# Substitutions in a minibinder against an FAD-dependent oxidoreductase

The target is an FAD-dependent oxidoreductase from the Terrabacteria group.

Target sequence: MDSTQKNMPVAIIGGGPVGLVAAAHLVKKGEKFVLFEAGDTIGSSMLKWGHVRMFSPWKYNVDKEAKELLTEAGWTSPAEEDLPTGRELVEKYLLPLSNLSGIKKNVFTRAKVVGVAKKASTNSKLNGERMSLFRSM

Starting binder sequence: NSIYIRLQAEDPPEALRALLRAARILLGEEEEEEVEEEELEEIIKELKESGDPSTPIRYEDGVFTLRVPEQ

Co-folded model of the target and the binder:
Amino acid sequence: MDSTQKNMPVAIIGGGPVGLVAAAHLVKKGEKFVLFEAGDTIGSSMLKWGHVRMFSPWKYNVDKEAKELLTEAGWTSPAEEDLPTGRELVEKYLLPLSNLSGIKKNVFTRAKVVGVAKKASTNSKLNGERMSLFRSM
Amino acid sequence: NSIYIRLQAEDPPEALRALLRAARILLGEEEEEEVEEEELEEIIKELKESGDPSTPIRYEDGVFTLRVPEQ
Repeated sequence: MDSTQKNMPVAIIGGGPVGLVAAAHLVKKGEKFVLFEAGDTIGSSMLKWGHVRMFSPWKYNVDKEAKELLTEAGWTSPAEEDLPTGRELVEKYLLPLSNLSGIKKNVFTRAKVVGVAKKASTNSKLNGERMSLFRSM
Repeated sequence: NSIYIRLQAEDPPEALRALLRAARILLGEEEEEEVEEEELEEIIKELKESGDPSTPIRYEDGVFTLRVPEQ
């Protein structure tokens, strides 16, 4: 099993199915991550359409790696052939996933990322200031 | 290179606490103590007054900007 070669922490933006599944995969790999969700709760965007029933049953909506983590924590999958609504996906799948011990502390709701930018360094010429850290204040 | 993450703060002390935890994870620093709420408010005051570019966090108009240096 590939252990932590690190150290490339990941910032996940969005607490929907894609973001939480990414978090589950990172947990399985032992990678560090943070997840930012703008709304008050995980799956907030999906809850806006929470009454809409999916065209795919539970067995196709639940990620395999997420299911393994959930099952180890005592989760019981909904009936695999039932078609979930958006609300059911959040309440019966995404919220339990987000509350797993390997994920919960890395999830930050009410954290609206309004911009992500990368600034190229001015290498080779001058030693631009090296931002040291942020630790210990 | 640096990555800048900007976070909108509805409750500045709560957002700063979350930002500090997220920054520790992103920078690979762990086991740091939680910052007291009184301390968070003092830090926010300093950020509002200073605008010092030497700090990794800035706060302006309800938005925190976190600077994360790339490795």

All structures and binding outcomes here are predictions, with no experimental measurements behind them.

## The first helix and first strand

The first design has threonine in place of Arg21, a helix residue resting on target Phe108, and arginine in place of Glu39, which lies off the interface in the second helix. It should bind about as avidly as the starting design, according to the prediction. The binder shifts, but Thr21 still meets target Phe108. Neither substitution is kept.

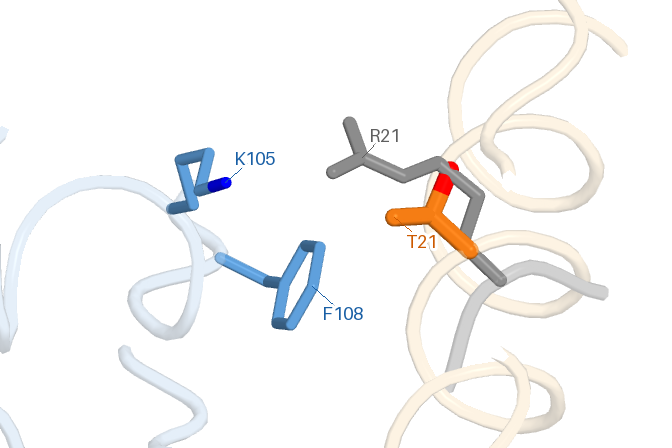
Threonine in place of Arg21 near target Lys105 and Phe108, with the old side chain gray, the new one orange and target residues blue. Each close-up shows one of several predicted models, with close polar atoms joined by dashes; the description keeps to bonds found in a majority of the models.

The next design puts valine in place of Leu7, a strand residue touching target Phe36, Ala111 and Val113, and methionine in place of Leu19, a helix residue with no stable contact. The binder is predicted to bind far more tightly and becomes the best design so far. In a shifted pose, Val7 gives up target Val113, Met19 reaches target Phe36, and Arg21 gains target Lys105. Flexible methionine may fit well against the aromatic ring, though neither substitution is tested alone.

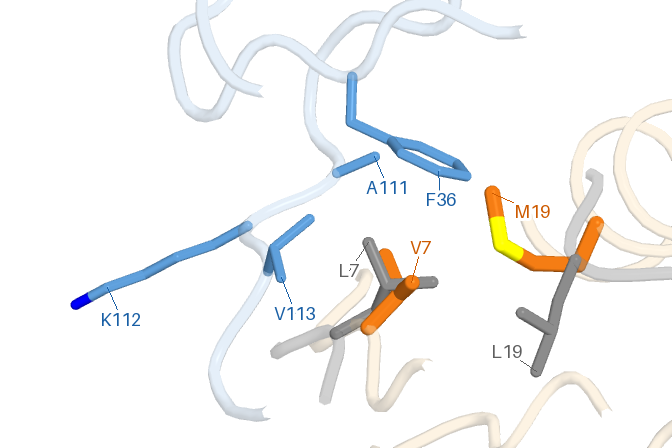
Valine in place of Leu7 and methionine in place of Leu19, with target Phe36, Ala111 and Val113.

Tyrosine in place of Asn1, which touches target Ala120, is paired with valine in place of Ala22, which lies against target Phe36 and Phe108. Relative to the best design so far, the pair weakens the predicted association. Tyr1 meets target Lys118 and Ser121, while Val22 trades both rings for target Val34. The binder moves, bringing its Glu10 near target Asp40, so both lost packing and charge repulsion may contribute.

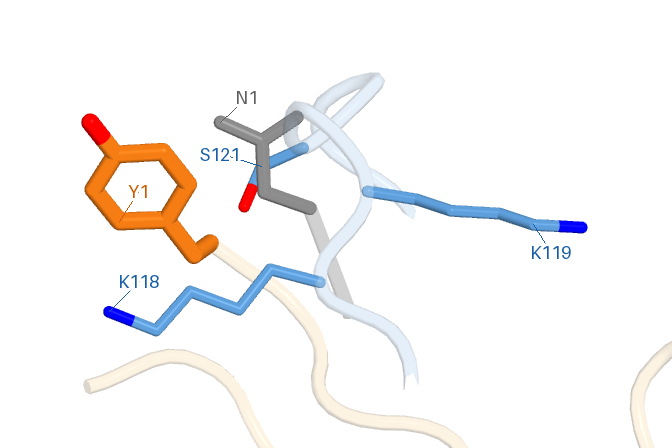
Tyrosine in place of Asn1 near target Lys118, Lys119 and Ser121, with the old binder laid onto the new pose.

Another design has leucine in place of Gln8, Arg21 and Ala22, and tyrosine in place of Met19. Gln8 pairs with the backbone of target Lys112, and the three helix residues together cover target Phe36, Lys105 and Phe108. These substitutions produce a large loss in predicted binding, and no reliable complex emerges. Larger side chains at positions 19 and 22 may crowd the target's rings.

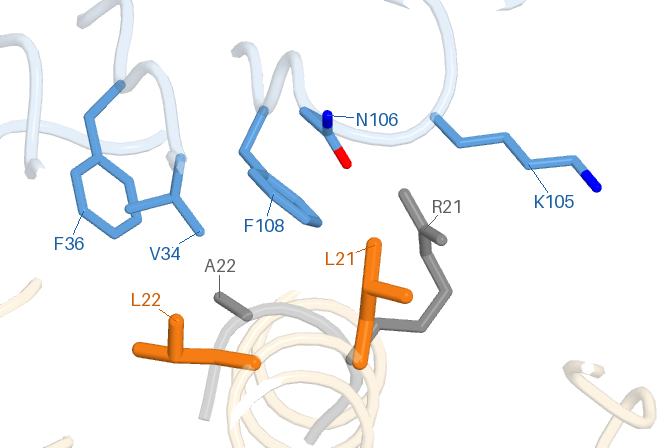
Leucine in place of Arg21 and Ala22, laid onto the earlier pose, with target Val34, Phe36, Lys105 and Phe108.

## The periphery and the strand pairing

Glutamine in place of loop residue Glu29, which grazes target Lys32, accompanies glutamate in place of Gln71, which grazes target Lys6 and Met8. This binder is expected to bind about as avidly as the best design so far and is not kept. Gln29 has no lasting contact and Glu71 only brushes target Lys6, probably too lightly for charge to matter.

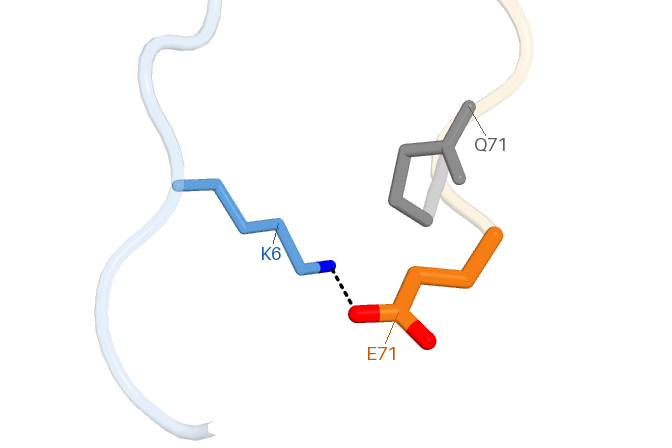
Glutamate in place of Gln71 near target Lys6, with the old binder laid onto the new pose.

Glutamate in place of Gln8, the backbone partner of target Lys112, comes with valine in place of Ile57, which is off the interface in the second strand. The modelled binder appears to bind about as tightly, and the pair is set aside. Glu8 keeps the backbone hydrogen bond and adds target Val114. Gains and losses may cancel, as the shifted binder picks up target Met131 but its Leu26 leaves target Pro9.

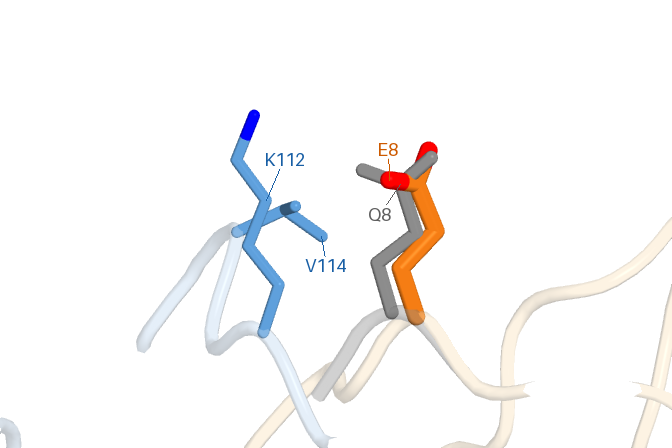
Glutamate in place of Gln8, with target Lys112 and Val114.

Glutamate in place of Gln8 is next combined with arginine in place of Ile5, leucine in place of Ala18 and isoleucine in place of Leu26. Ile5 touches target Val113, Ala18 target Phe108, and Leu26 target Pro9 and Val34. The set greatly weakens the predicted association, and the binder cannot be placed reliably. A charge on the nonpolar surface facing position 5 is a plausible cause, although it is not isolated.

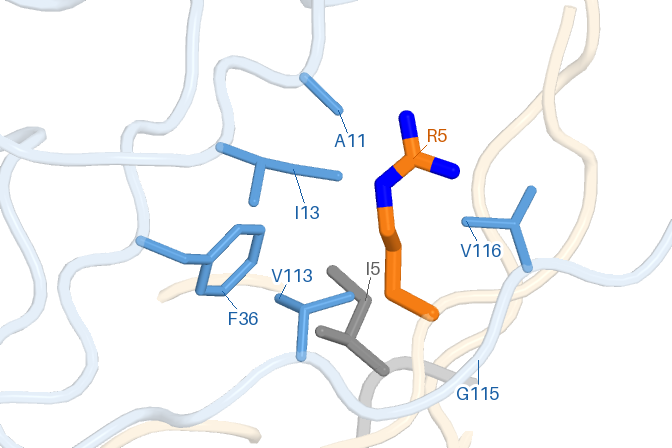
Arginine in place of Ile5, with target Ala11, Phe36, Val113 and Val116.

Introduced alone opposite target Lys112, glutamate in place of Gln8 produces essentially no net change in predicted binding and is not adopted. The hydrogen bond persists, presumably because it needs only backbone atoms.

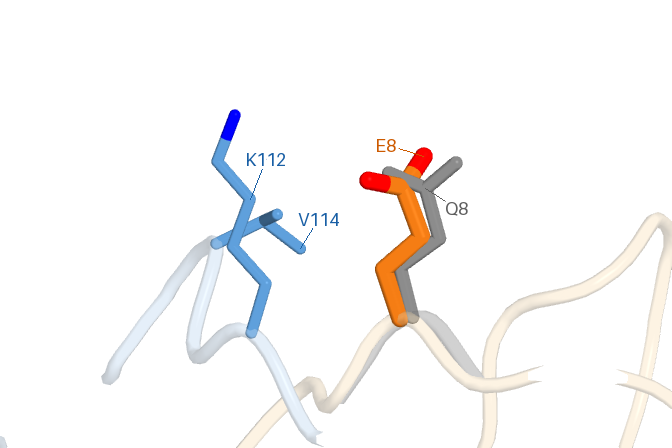
Glutamate in place of Gln8, beside target Lys112 and Val114.

## The loops flanking the first helix

Phenylalanine goes in place of Ala9, a loop residue that skims target Arg110. This binder is expected to bind less avidly than the best design so far. Phe9 lies against target Arg110 and Ala111, but the pose changes and Met19 leaves target Phe36. The new peripheral packing may cost a more valuable central contact.

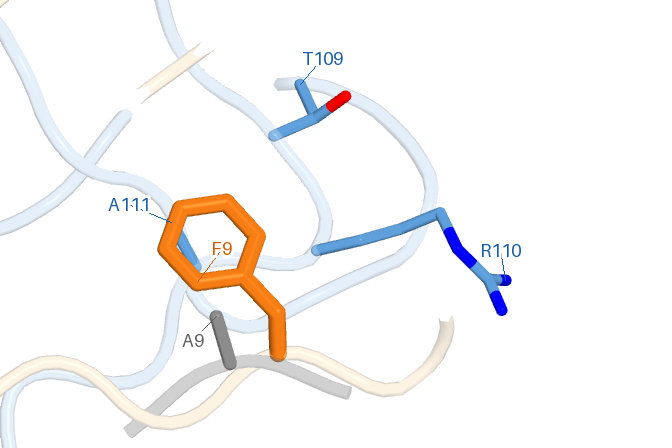
Phenylalanine in place of Ala9, with target Thr109, Arg110 and Ala111.

At the helix's other end, tryptophan in place of Leu26, which touches target Pro9 and Val34, joins tyrosine in place of Gly28, whose backbone hydrogen-bonds to target Lys32. The binder is predicted to bind far less tightly. Trp26 meets target Met8 and Pro9 but loses target Val34, and Tyr28 trades the hydrogen bond for packing against target Met131. The added bulk may displace the binder, since Ile5 also loses target Val113.

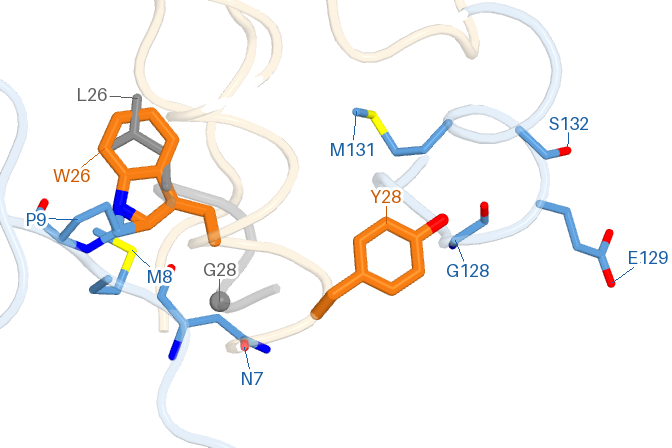
Tryptophan in place of Leu26 and tyrosine in place of Gly28 near target Met8, Pro9 and Met131, with the old binder laid onto the new pose.

The next design has glutamate in place of both Gln8 and Pro53, glutamine in place of Arg21 and tyrosine in place of Leu27. Gln8 pairs with target Lys112, Arg21 contacts target Lys105 and Phe108, and the others have no stable partner. The set strengthens the predicted association, and all four substitutions are carried forward. In a shifted pose, Glu8 forms a salt bridge with target Lys112, Glu14 forms one with target Arg110, and Ile5 gains target Phe36. Gln21 keeps target Phe108, Tyr27 grazes target Lys32, and Glu53 stays free. A more negative binder may suit this basic surface, though Glu8 alone gives no gain.

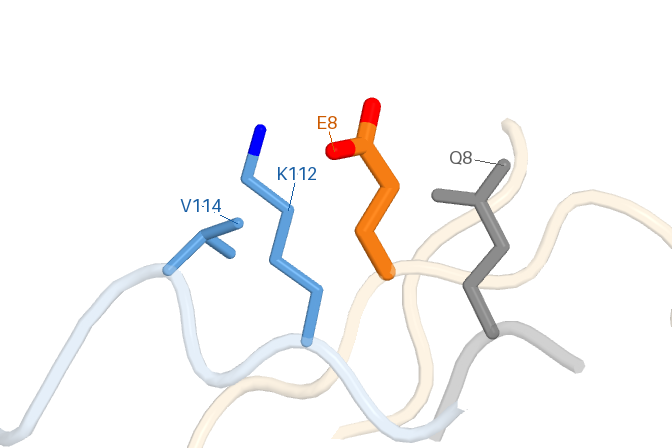
Glutamate in place of Gln8, shown with target Lys112 and Val114.

## Around target Phe36 and Phe108

Glutamine goes in place of Ile5, which now rests on target Phe36 and Val113. This substitution produces a large loss in predicted binding, leaving no dependable pose. A polar amide would probably lack hydrogen-bond partners here, in keeping with the design containing Arg5.

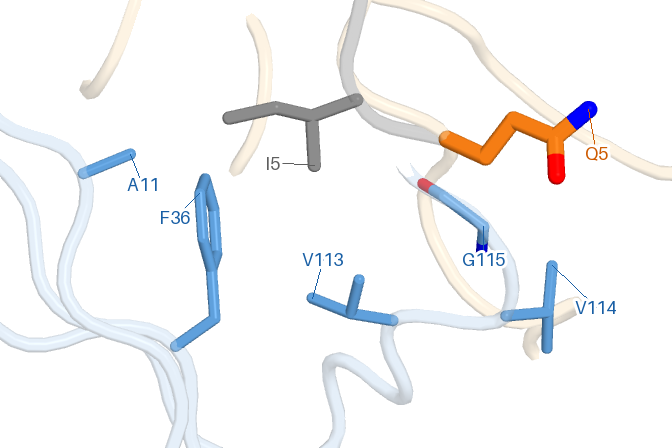
Glutamine in place of Ile5, laid onto the earlier pose, with target Ala11, Phe36 and Val113.

Alanine in place of Glu14 is combined with leucine in place of both Ala18 and Arg24, and arginine in place of Glu53. Glu14 pairs with target Arg110, Ala18 touches target Phe108, and the others lack regular contacts. This binder is expected to bind less avidly than the best design so far. Leu18 keeps target Phe108 and Leu24 finds target Phe134, but the salt bridge is gone and Arg53 sits near target Lys119. Poorer charge matching may outweigh the added packing.

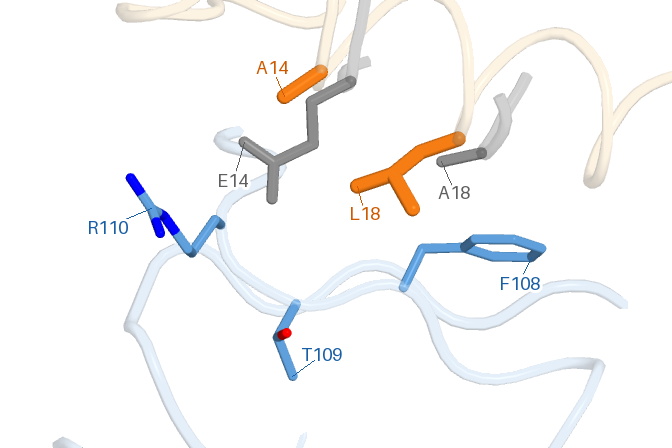
Leucine in place of Ala18 and alanine in place of Glu14, with target Phe108, Thr109 and Arg110.

With only threonine in place of Ala18, which faces target Phe108, the modelled binder appears to bind more tightly and becomes the best design so far. Thr18 touches the same ring, while Ile5 gains target Val116 and Leu26 gains target Phe33. A modestly larger side chain may improve the fit nearby, but its own contacts do not explain the gain.

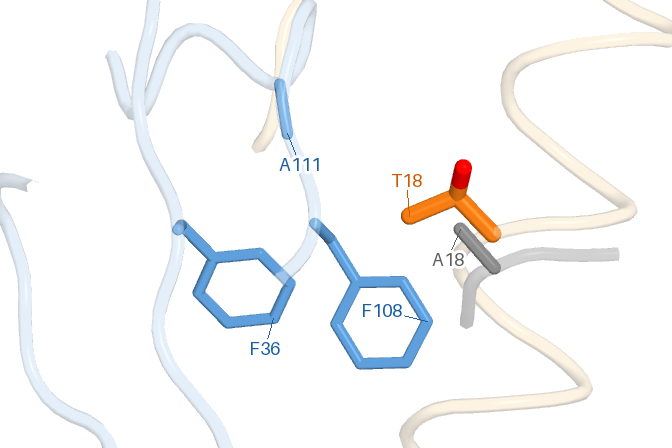
Threonine in place of Ala18, with target Phe36, Phe108 and Ala111.

Aspartate in place of Arg6, which pairs with the backbone of target Val114 and Gly115, comes with glutamate in place of Ala22, which sits among target Val34, Phe36 and Phe108. The pair greatly weakens the predicted association, and no credible complex results. Glutamate would bury a charge and aspartate is poorly suited to strands, so either could be responsible.

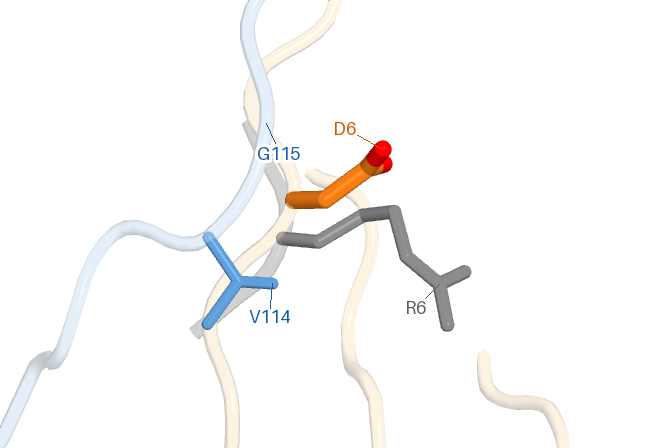
Aspartate in place of Arg6, with target Val114 and Gly115.

## The binder's termini

Asparagine in place of Gln71, which lightly touches target Asn7, produces essentially no net change in predicted binding and is not retained. Asn71 only brushes target Asn7 and Pro9, again suggesting a minor position. New contacts from Ile43 and Thr55 to target Phe134 bring no evident benefit.

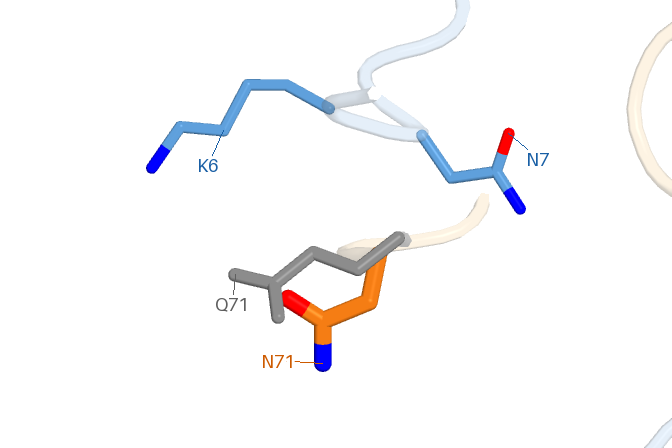
Asparagine in place of Gln71, with target Lys6 and Asn7.

Aspartate in place of Asn1, which lies against target Lys118, Lys119 and Ala120, is paired with leucine in place of Glu70, which grazes target Ser121. This binder is expected to bind far less avidly than the best design so far. Asp1 loses target Lys119, Leu70 meets target Met8 and Lys118, and Ile5 loses target Ala11 and Val116. Looser strand packing may contribute, but the contacts do not fully explain so large a loss.

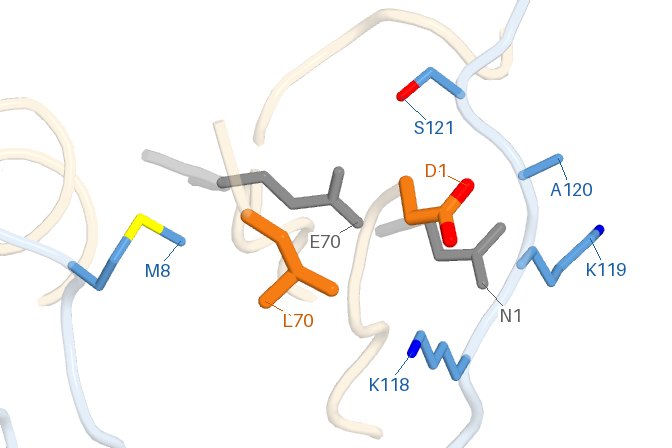
Aspartate in place of Asn1 and leucine in place of Glu70, with target Met8, Lys118, Lys119 and Ala120.

## The interface as a whole

The best design overall carries Val7, Glu8, Thr18, Met19, Gln21, Tyr27 and Glu53, and is predicted to bind far more tightly than the starting design.

Its sequence: NSIYIRVEAEDPPEALRTMLQAARILYGEEEEEEVEEEELEEIIKELKESGDESTPIRYEDGVFTLRVPEQ

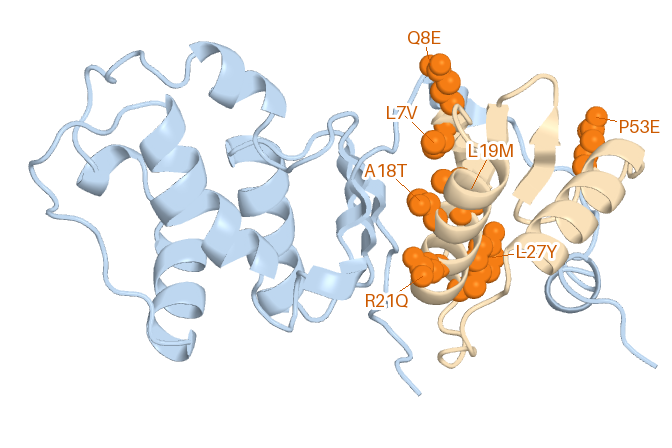
The whole complex, with the target pale blue, the binder pale orange and side chains that differ from the start as orange spheres.

The predictions favor a binder strand whose positions 2, 4, 6 and 8 pair with the target backbone between Lys112 and Lys119, beside a helix covering target Val34, Phe36 and Phe108. Hydrophobic Ile5 and modestly sized Thr18 have support from single substitutions. Val7 and Met19 are favored as a pair, and small Ala22 with aliphatic Ile25 and Leu26 completes the nonpolar face. Around it, acidic side chains suit the target: in the best design, Glu8, Glu14 and Glu53 form salt bridges with target Lys112, Arg110 and Lys119, respectively.

The predictions disfavor a polar residue at binder position 5 and a bulky ring at position 9. On the less direct evidence of combined substitutions, they also disfavor larger or charged residues at position 22, aromatic bulk at 26 and 28, removing the acids at 14 and 53, and replacing Asn1. Extra peripheral contacts appear to offer little when the central packing is disturbed.